The site on this target, an NlpE C-terminal OB domain-containing protein, poses a mixed chemical problem. Exposed leucine, alanine and phenylalanine side chains lie among charged residues and loop backbone, so a binder must cover nonpolar surface while leaving polar groups a partner or access to water.

Target sequence: MRIRYIKYFAYLLVLIAACSCNKKTSKTDKPAIYKGLYSFGPEIKSFKDCDSEHEFWVTDSSAQLELQYSQLNFEKPYEPVYVEVEGIKSKSGKEGMGSEYDSTLVVKKVIKITKEIPEDICN

Starting minibinder, 91 residues: SAERLARARRLLNMIEPEVESEEAREIYELEKRLIEKAENGEVLSEEEIQELLNLIQDFLAENQEPSLEEFRSRIIQIYRILRNTYRRQQQ

Predicted starting complex, target first:
């Protein structure tokens, strides 16, 4: 009589373990398109979303955004440029250069970068 | 421009202790040499700037670890300063 219930408890434990293996966030974290002003210099790399006034620290594992910015030939660091990027918003780390920002934009792809900031884009 | 080169020198000093691979060393040594040339008033060449860009692009393709984020940014900032110095020397 009890042997049958012991088998069901064992199956239940296996199901609980399988559920634990599914802890990772589902496939809902997709890159989104972000449009705004990007600045890059020795100590700060930041993105300002034109619509929300929110500023992000910026990371880019390939550093292509940083390199493309650097090829625009600004004499001064931090001159803002207009960008459109594909990226993921995340919380900033608690240590390091970006820790003063609440959020970090993790850039995955540079879609557009231009020195010409149309008057009506971030007003 | 003296302020610009002083920034490049500070960045170079920051990356020196983080040079741990042959690829990073090639970039560091070329940037150091070009900074020294610019500090001495020597003219930089397009070939040297293009060589540096090629080394950086190869490095960026293979070295995307999060622990290298600051190193990547700093070598690019030095490249920017050196490229701008070269461009102004052409005027």
């Amino acid at each position: 009589m009890r042997i049958r219930y012991i088998k069901y408890f064992a199956y239940l434990l296996v199901l609980i373990a399988a559920c634990s293996c599914n802890k990772k966030t589902s496939k809902t974290d997709k890159p989104a398109i972000y449009k705004g002003l990007y600045s890059f210099g020795p100590e700060i790399k930041s993105f300002k979303d034109c619509d929300s006034e929110h500023e992000f620290w910026v990371t880019d594992s390939s550093a292509q955004l940083e390199l493309q910015y650097s090829q625009l030939n600004f004499e001064k660091p931090y001159e803002p440029v207009y960008v459109e990027v594909e990226g993921i918003k995340s919380k900033s780390g608690k240590e390091g250069m970006g820790s003063e920002y609440d959020s970090t934009l993790v850039v995955k792809k540079v879609i557009k970068i231009t020195k010409e900031i149309p008057e009506d884009i971030c007003n | 421009s003296a302020e610009r080169l002083a920034r490049a020198r500070r960045l170079l000093n920051m990356i020196e202790p983080e040079v741990e691979s042959e690829e990073a060393r090639e970039i560091y040594e070329l940037e150091k040499r070009l900074i020294e040339k610019a500090e001495n008033g020597e003219v930089l060449s397009e070939e040297e700037i293009q060589e540096l860009l090629n080394l950086i692009q190869d490095f960026l393709a293979e070295n995307q670890e999060p622990s290298l984020e600051e190193f990547r940014s700093r070598i690019i900032q030095i490249y920017r300063i050196l490229r701008n110095t070269y461009r102004r020397q052409q005027q």

The binder presents mainly helix 4 to the site, with further contacts from helix 3, the loop between them and helix 1. All structures here are modeled, and every effect on binding is a prediction, not a measurement. Each candidate makes one replacement in the incumbent, the best design so far, and is compared with it.

## E70K

With E70K in helix 4, predicted binding is reduced. Binder Glu70 lies against target Met97, whereas the lysine candidate cannot be placed reliably. Charge reversal may contribute, but the contacts do not establish a cause.

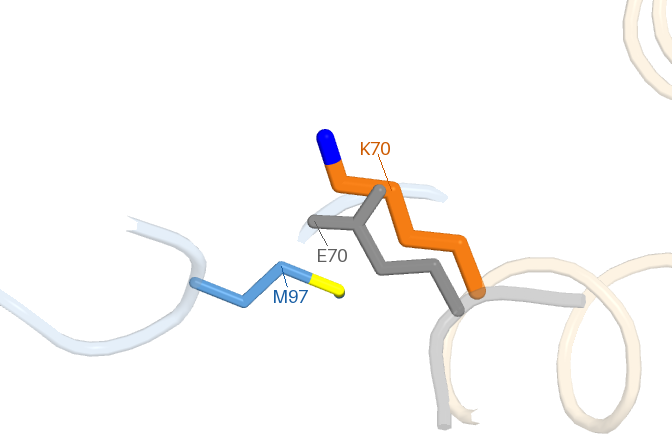
E70K beside target Met97, with the old side chain gray, the new one orange and target residues blue. Throughout, dashed lines are the polar contacts of just the one model drawn; the text counts only contacts that most of the models share.

## E69W

E69W, in helix 4, is predicted to be roughly neutral and is not kept. Binder Glu69 forms a salt bridge with target Lys45 and touches Thr59; tryptophan instead rests on target Thr59 and Ser61. Binder Glu70 takes over the salt bridge, and binder Arg72 gains a hydrogen bond to the target Asp60 backbone. These gains may offset packing lost by binder Gln64 and Arg72.

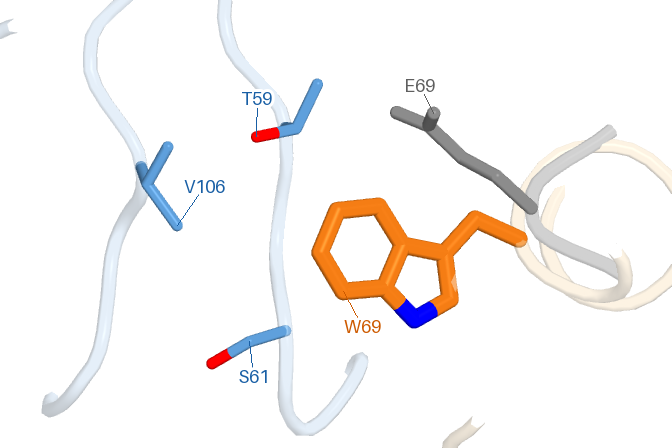
E69W near target Thr59, Ser61 and Val106, with the old binder overlaid on the new pose.

## I76Y

Predicted affinity decreases sharply with I76Y. Binder Ile76, midway along helix 4, sits against target Glu66 and Leu67. Tyrosine yields no dependable pose, suggesting that its ring is too large for this space.

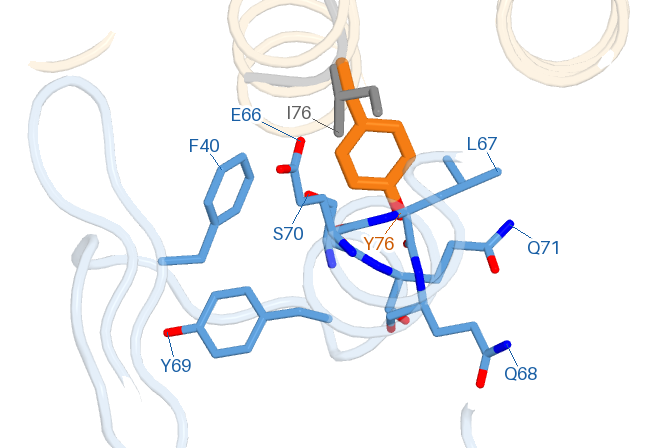
I76Y superimposed on the earlier pose, among target Phe40, Glu66, Leu67 and Ser70.

## R74M

The helix 4 replacement R74M is predicted to diminish binding. Binder Arg74 has no consistent target partner, yet methionine leaves the docking uncertain. Direct contacts do not explain this result.

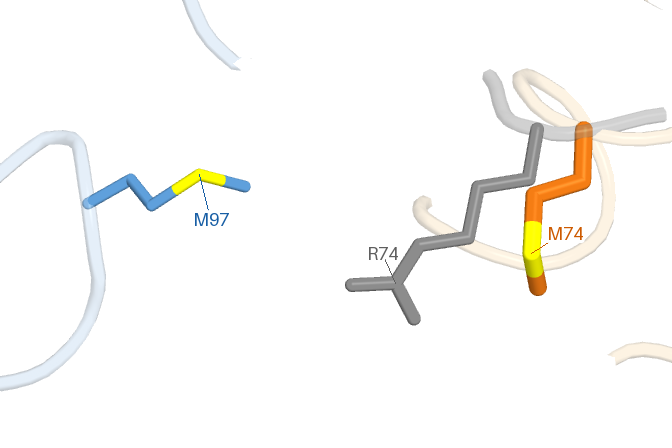
R74M with target Met97.

## Y79S

Y79S, in helix 4, is predicted to be deleterious. Binder Tyr79 covers target Leu67, and with serine the model settles on no clear arrangement. The small polar side chain probably leaves the leucine exposed.

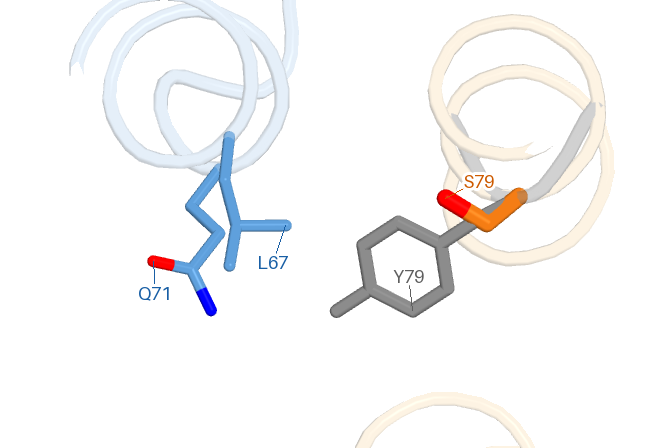
Y79S overlaid on the earlier pose, beside target Leu67 and Gln71.

## I76K

Predicted binding is greatly reduced by I76K. Although lysine could in principle pair with target Glu66, no reliable complex emerges. It likely fits less well than isoleucine and brings a charge against nonpolar target Leu67.

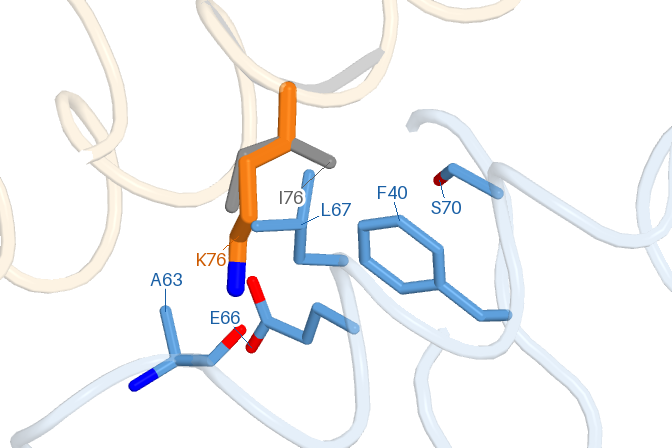
I76K placed on the earlier pose, near target Ala63, Glu66 and Leu67.

## E70R

E70R leaves predicted binding essentially unchanged, so the incumbent stays. Arginine retains the contact with target Met97 and adds a salt bridge to target Glu43, while binder Arg72 loses its packing against target Ala63. Positive charge alone therefore seems an unlikely explanation for the E70K result.

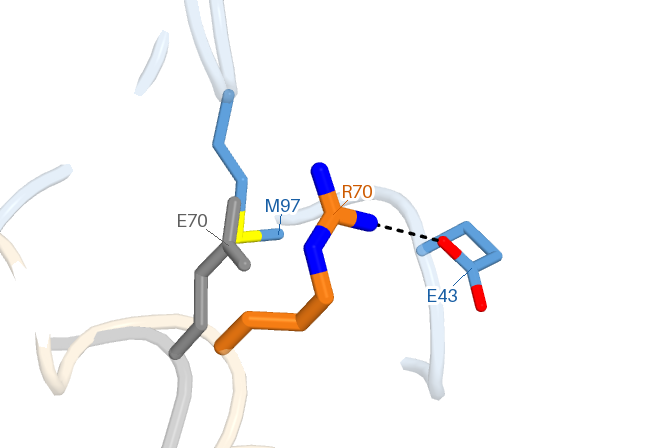
E70R with target Glu43 and Met97.

## Y79V

For Y79V, predicted affinity decreases. The tyrosine's contact with target Leu67 gives way to an uncertain pose. Valine is nonpolar but short and less suited to a helix, so hydrophobicity alone appears insufficient here.

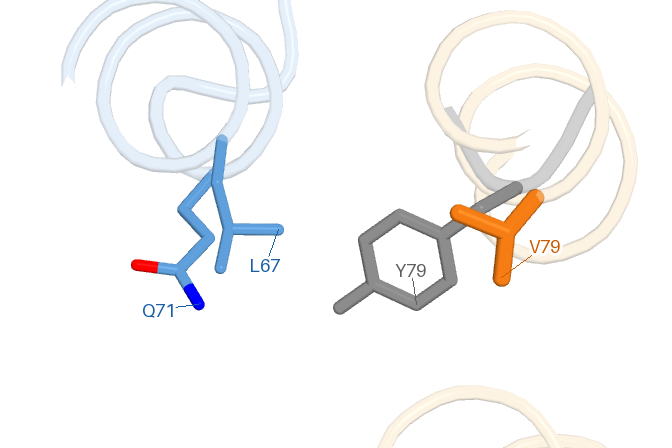
Y79V beside target Leu67 and Gln71.

## L60Q

L60Q, in helix 3, is predicted to be strongly deleterious. Binder Leu60 rests on target Ala63, and the glutamine candidate has no trustworthy placement. An amide facing a methyl group would probably shed water without gaining a hydrogen bond in return.

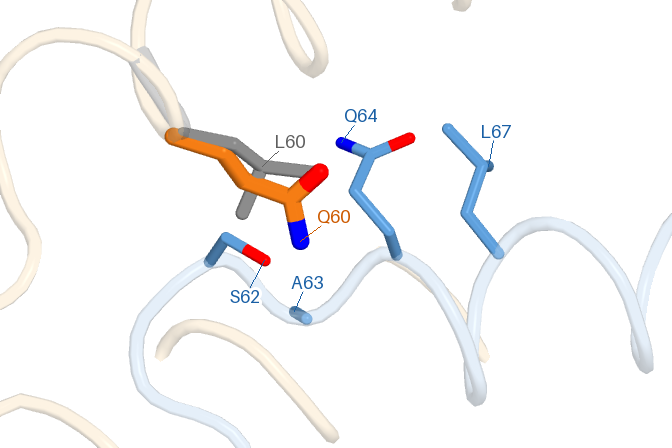
L60Q superimposed on the earlier pose, near target Ala63, Gln64 and Leu67.

## E70P

Predicted binding is reduced with E70P. The glutamate touches target Met97, but the proline complex is too uncertain to interpret. Proline lacks a backbone amide hydrogen and may distort the early part of helix 4.

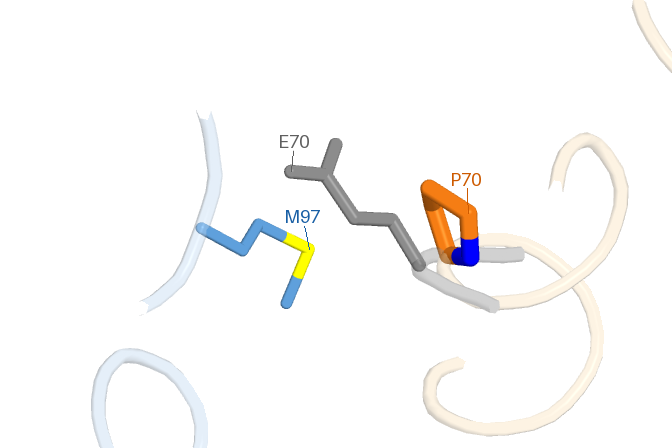
E70P next to target Met97.

## E69P

E69P is predicted to diminish binding. Proline cannot reproduce the glutamate's salt bridge to target Lys45, and no clear pose results. Since tryptophan is tolerated here, backbone restriction or a lack of compensating contacts is a likelier cause than charge loss alone.

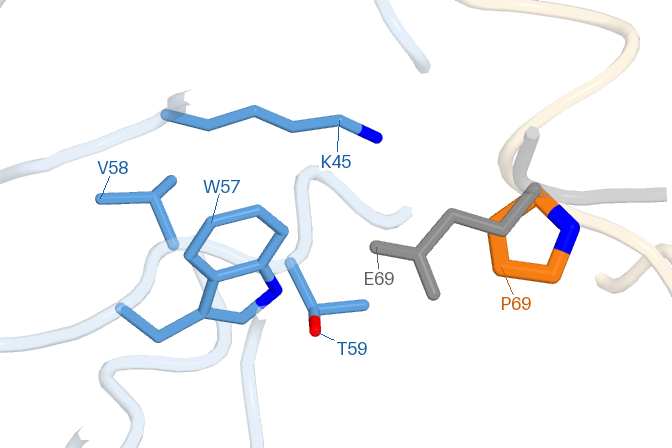
E69P with target Lys45, Trp57, Val58 and Thr59.

## S73F

With S73F in helix 4, predicted affinity decreases. Binder Ser73 tucks against target Phe40 and hydrogen-bonds to target Lys45 and Glu66. Phenylalanine cannot make those bonds and may crowd the site, consistent with its poorly defined docking.

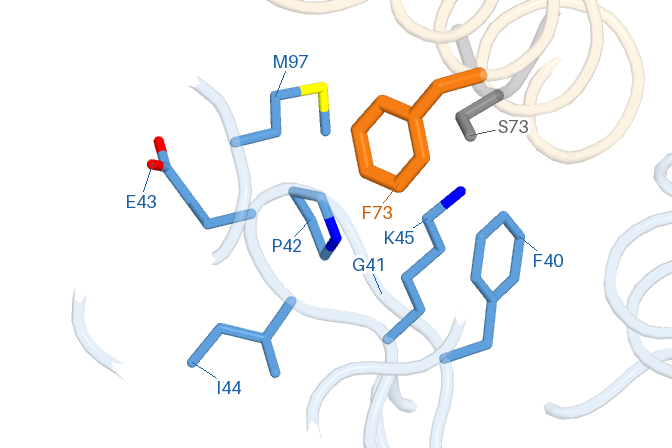
S73F among target Phe40, Pro42, Lys45 and Met97.

## Y79T

Y79T brings a large decrease in predicted affinity, and the candidate cannot be positioned with confidence. Like serine and valine, threonine probably lacks the tyrosine's reach toward target Leu67. The contacts do not reveal why it fares worse than either.

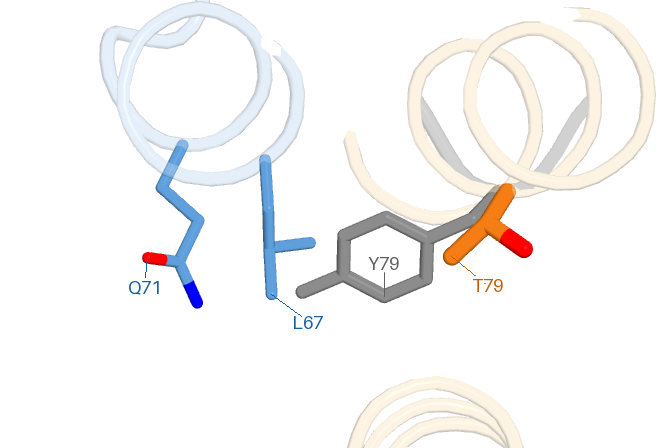
Y79T overlaid on the earlier pose, with target Leu67 and Gln71.

## R83L

R83L, in helix 4, is predicted to boost binding greatly, and this candidate becomes the incumbent. Binder Arg83 hydrogen-bonds to target Asn73, whereas leucine only grazes target Ser70, Gln71 and Asn73. Binder Glu69 also loses packing against target Lys45. These contacts do not account for the gain; possibly leucine, which suits helices, costs less to remove from water than arginine.

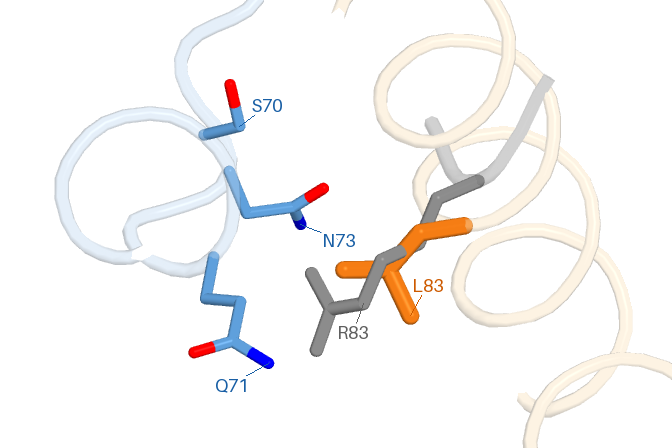
R83L beside target Ser70, Gln71 and Asn73.

## R4F

Adding R4F in helix 1 to the Leu83 incumbent is predicted to be highly deleterious. The arginine's salt bridge to target Glu75 disappears, and phenylalanine merely brushes target Glu75 and Pro77. The binder shifts, its Gln57 leaving target Leu67 and its Gln64 leaving target Ser61 and Ser62. The charge pair may thus help orient the whole binder.

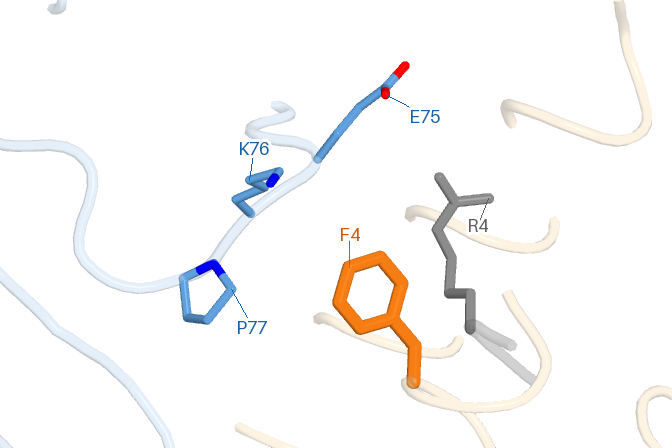
R4F near target Glu75, Lys76 and Pro77.

## L53Q

Predicted binding is much reduced by L53Q in helix 3. Binder Leu53 meets target Leu67, while glutamine gives no convincing complex. A polar amide probably disrupts the nonpolar cover around that target leucine.

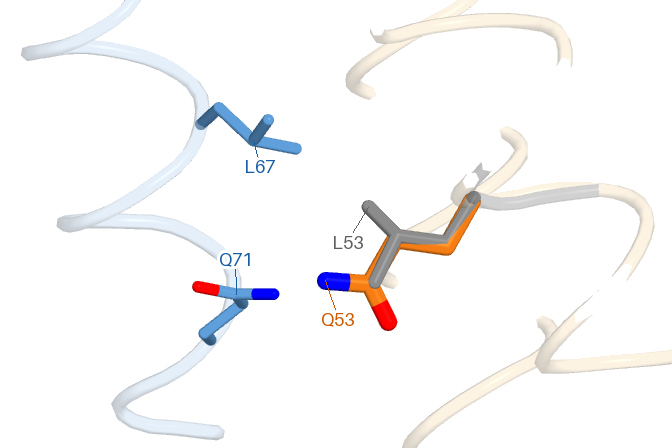
L53Q placed on the earlier pose, beside target Leu67 and Gln71.

## R72M

With R72M in helix 4, predicted affinity decreases steeply. Binder Arg72 lies along target Ser61 and Ala63 and hydrogen-bonds to the Ser61 backbone. Methionine keeps only the Ala63 contact, and binder Gln57 loses touch with target Leu67. The arginine's polar tip seems to provide an anchor that methionine cannot.

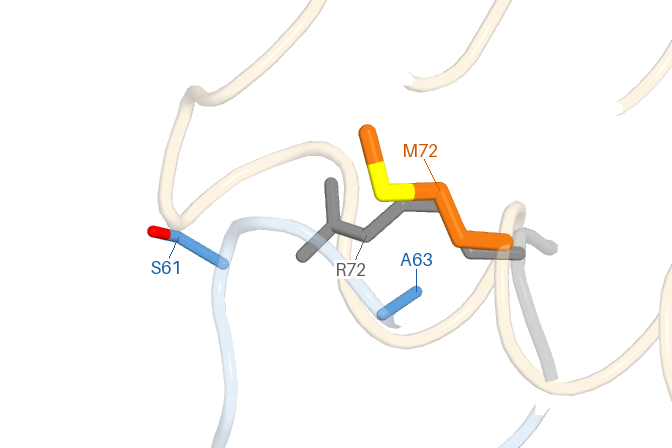
R72M with target Ser61 and Ala63.

## R80G

Predicted binding is improved by R80G in helix 4, and the replacement is kept. Binder Arg80 lies against target Ser70 and Phe74 and hydrogen-bonds to the backbone of target Phe74 and Lys76. Glycine makes only glancing contact with target Ser70 and Asn73. Relative to the incumbent, however, binder Glu69 gains packing against target Thr59, and binder Asn84 against target Asn73. Removing the long side chain may let the helix seat better, despite glycine's usual cost to helix stability.

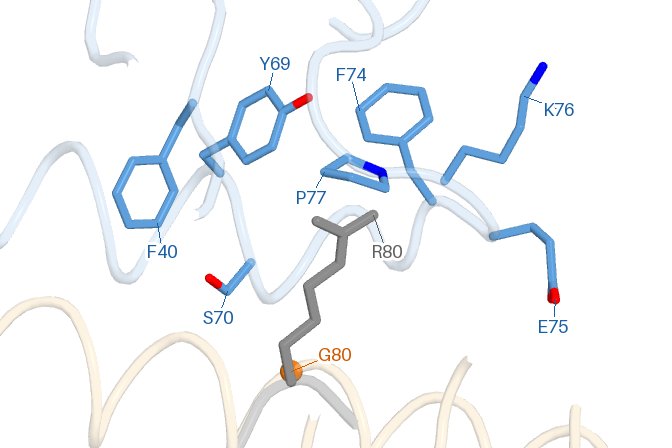
R80G among target Ser70, Phe74, Glu75 and Lys76.

## The resulting design

The best design carries R83L and R80G. Its predicted binding is greatly improved over the start, and its interface is modeled with confidence.

Final sequence: SAERLARARRLLNMIEPEVESEEAREIYELEKRLIEKAENGEVLSEEEIQELLNLIQDFLAENQEPSLEEFRSRIIQIYGILLNTYRRQQQ

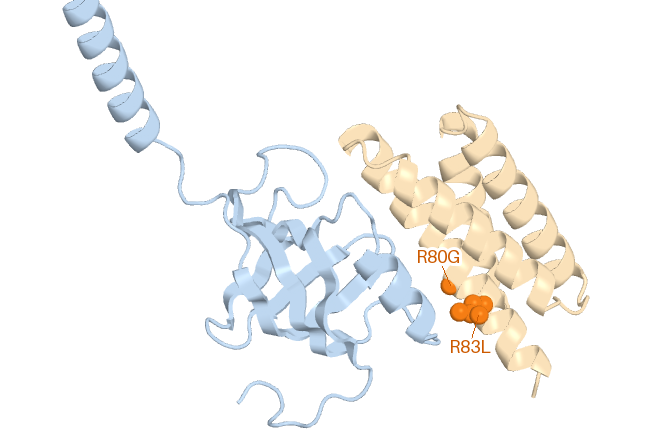
The whole final complex, with the target pale blue, the binder pale orange and the side chains changed from the start as orange spheres.

The predictions favor nonpolar cover for target Ala63 and Leu67: leucines at binder positions 53 and 60, a compact isoleucine at 76 and a ring with tyrosine's reach at 79. Around this patch they favor specific polar partners, with binder Arg4 paired to target Glu75, binder Arg72 bonded to the target Ser61 backbone, and the small binder Ser73 bonded to target Lys45 and Glu66.

Farther along helix 4, smaller uncharged residues are preferred to arginine: glycine at 80, and leucine at 83, which rests against target Gln71 in the final model. Binder positions 69 and 70 accept tryptophan and arginine respectively, with no clear predicted benefit.

The predictions argue against glutamine or lysine in the nonpolar patch, aromatic bulk at binder positions 73 and 76, short side chains at 79 and proline at 69 or 70. Lysine at 70 and methionine at 74 are also disfavored, for reasons the contacts leave open.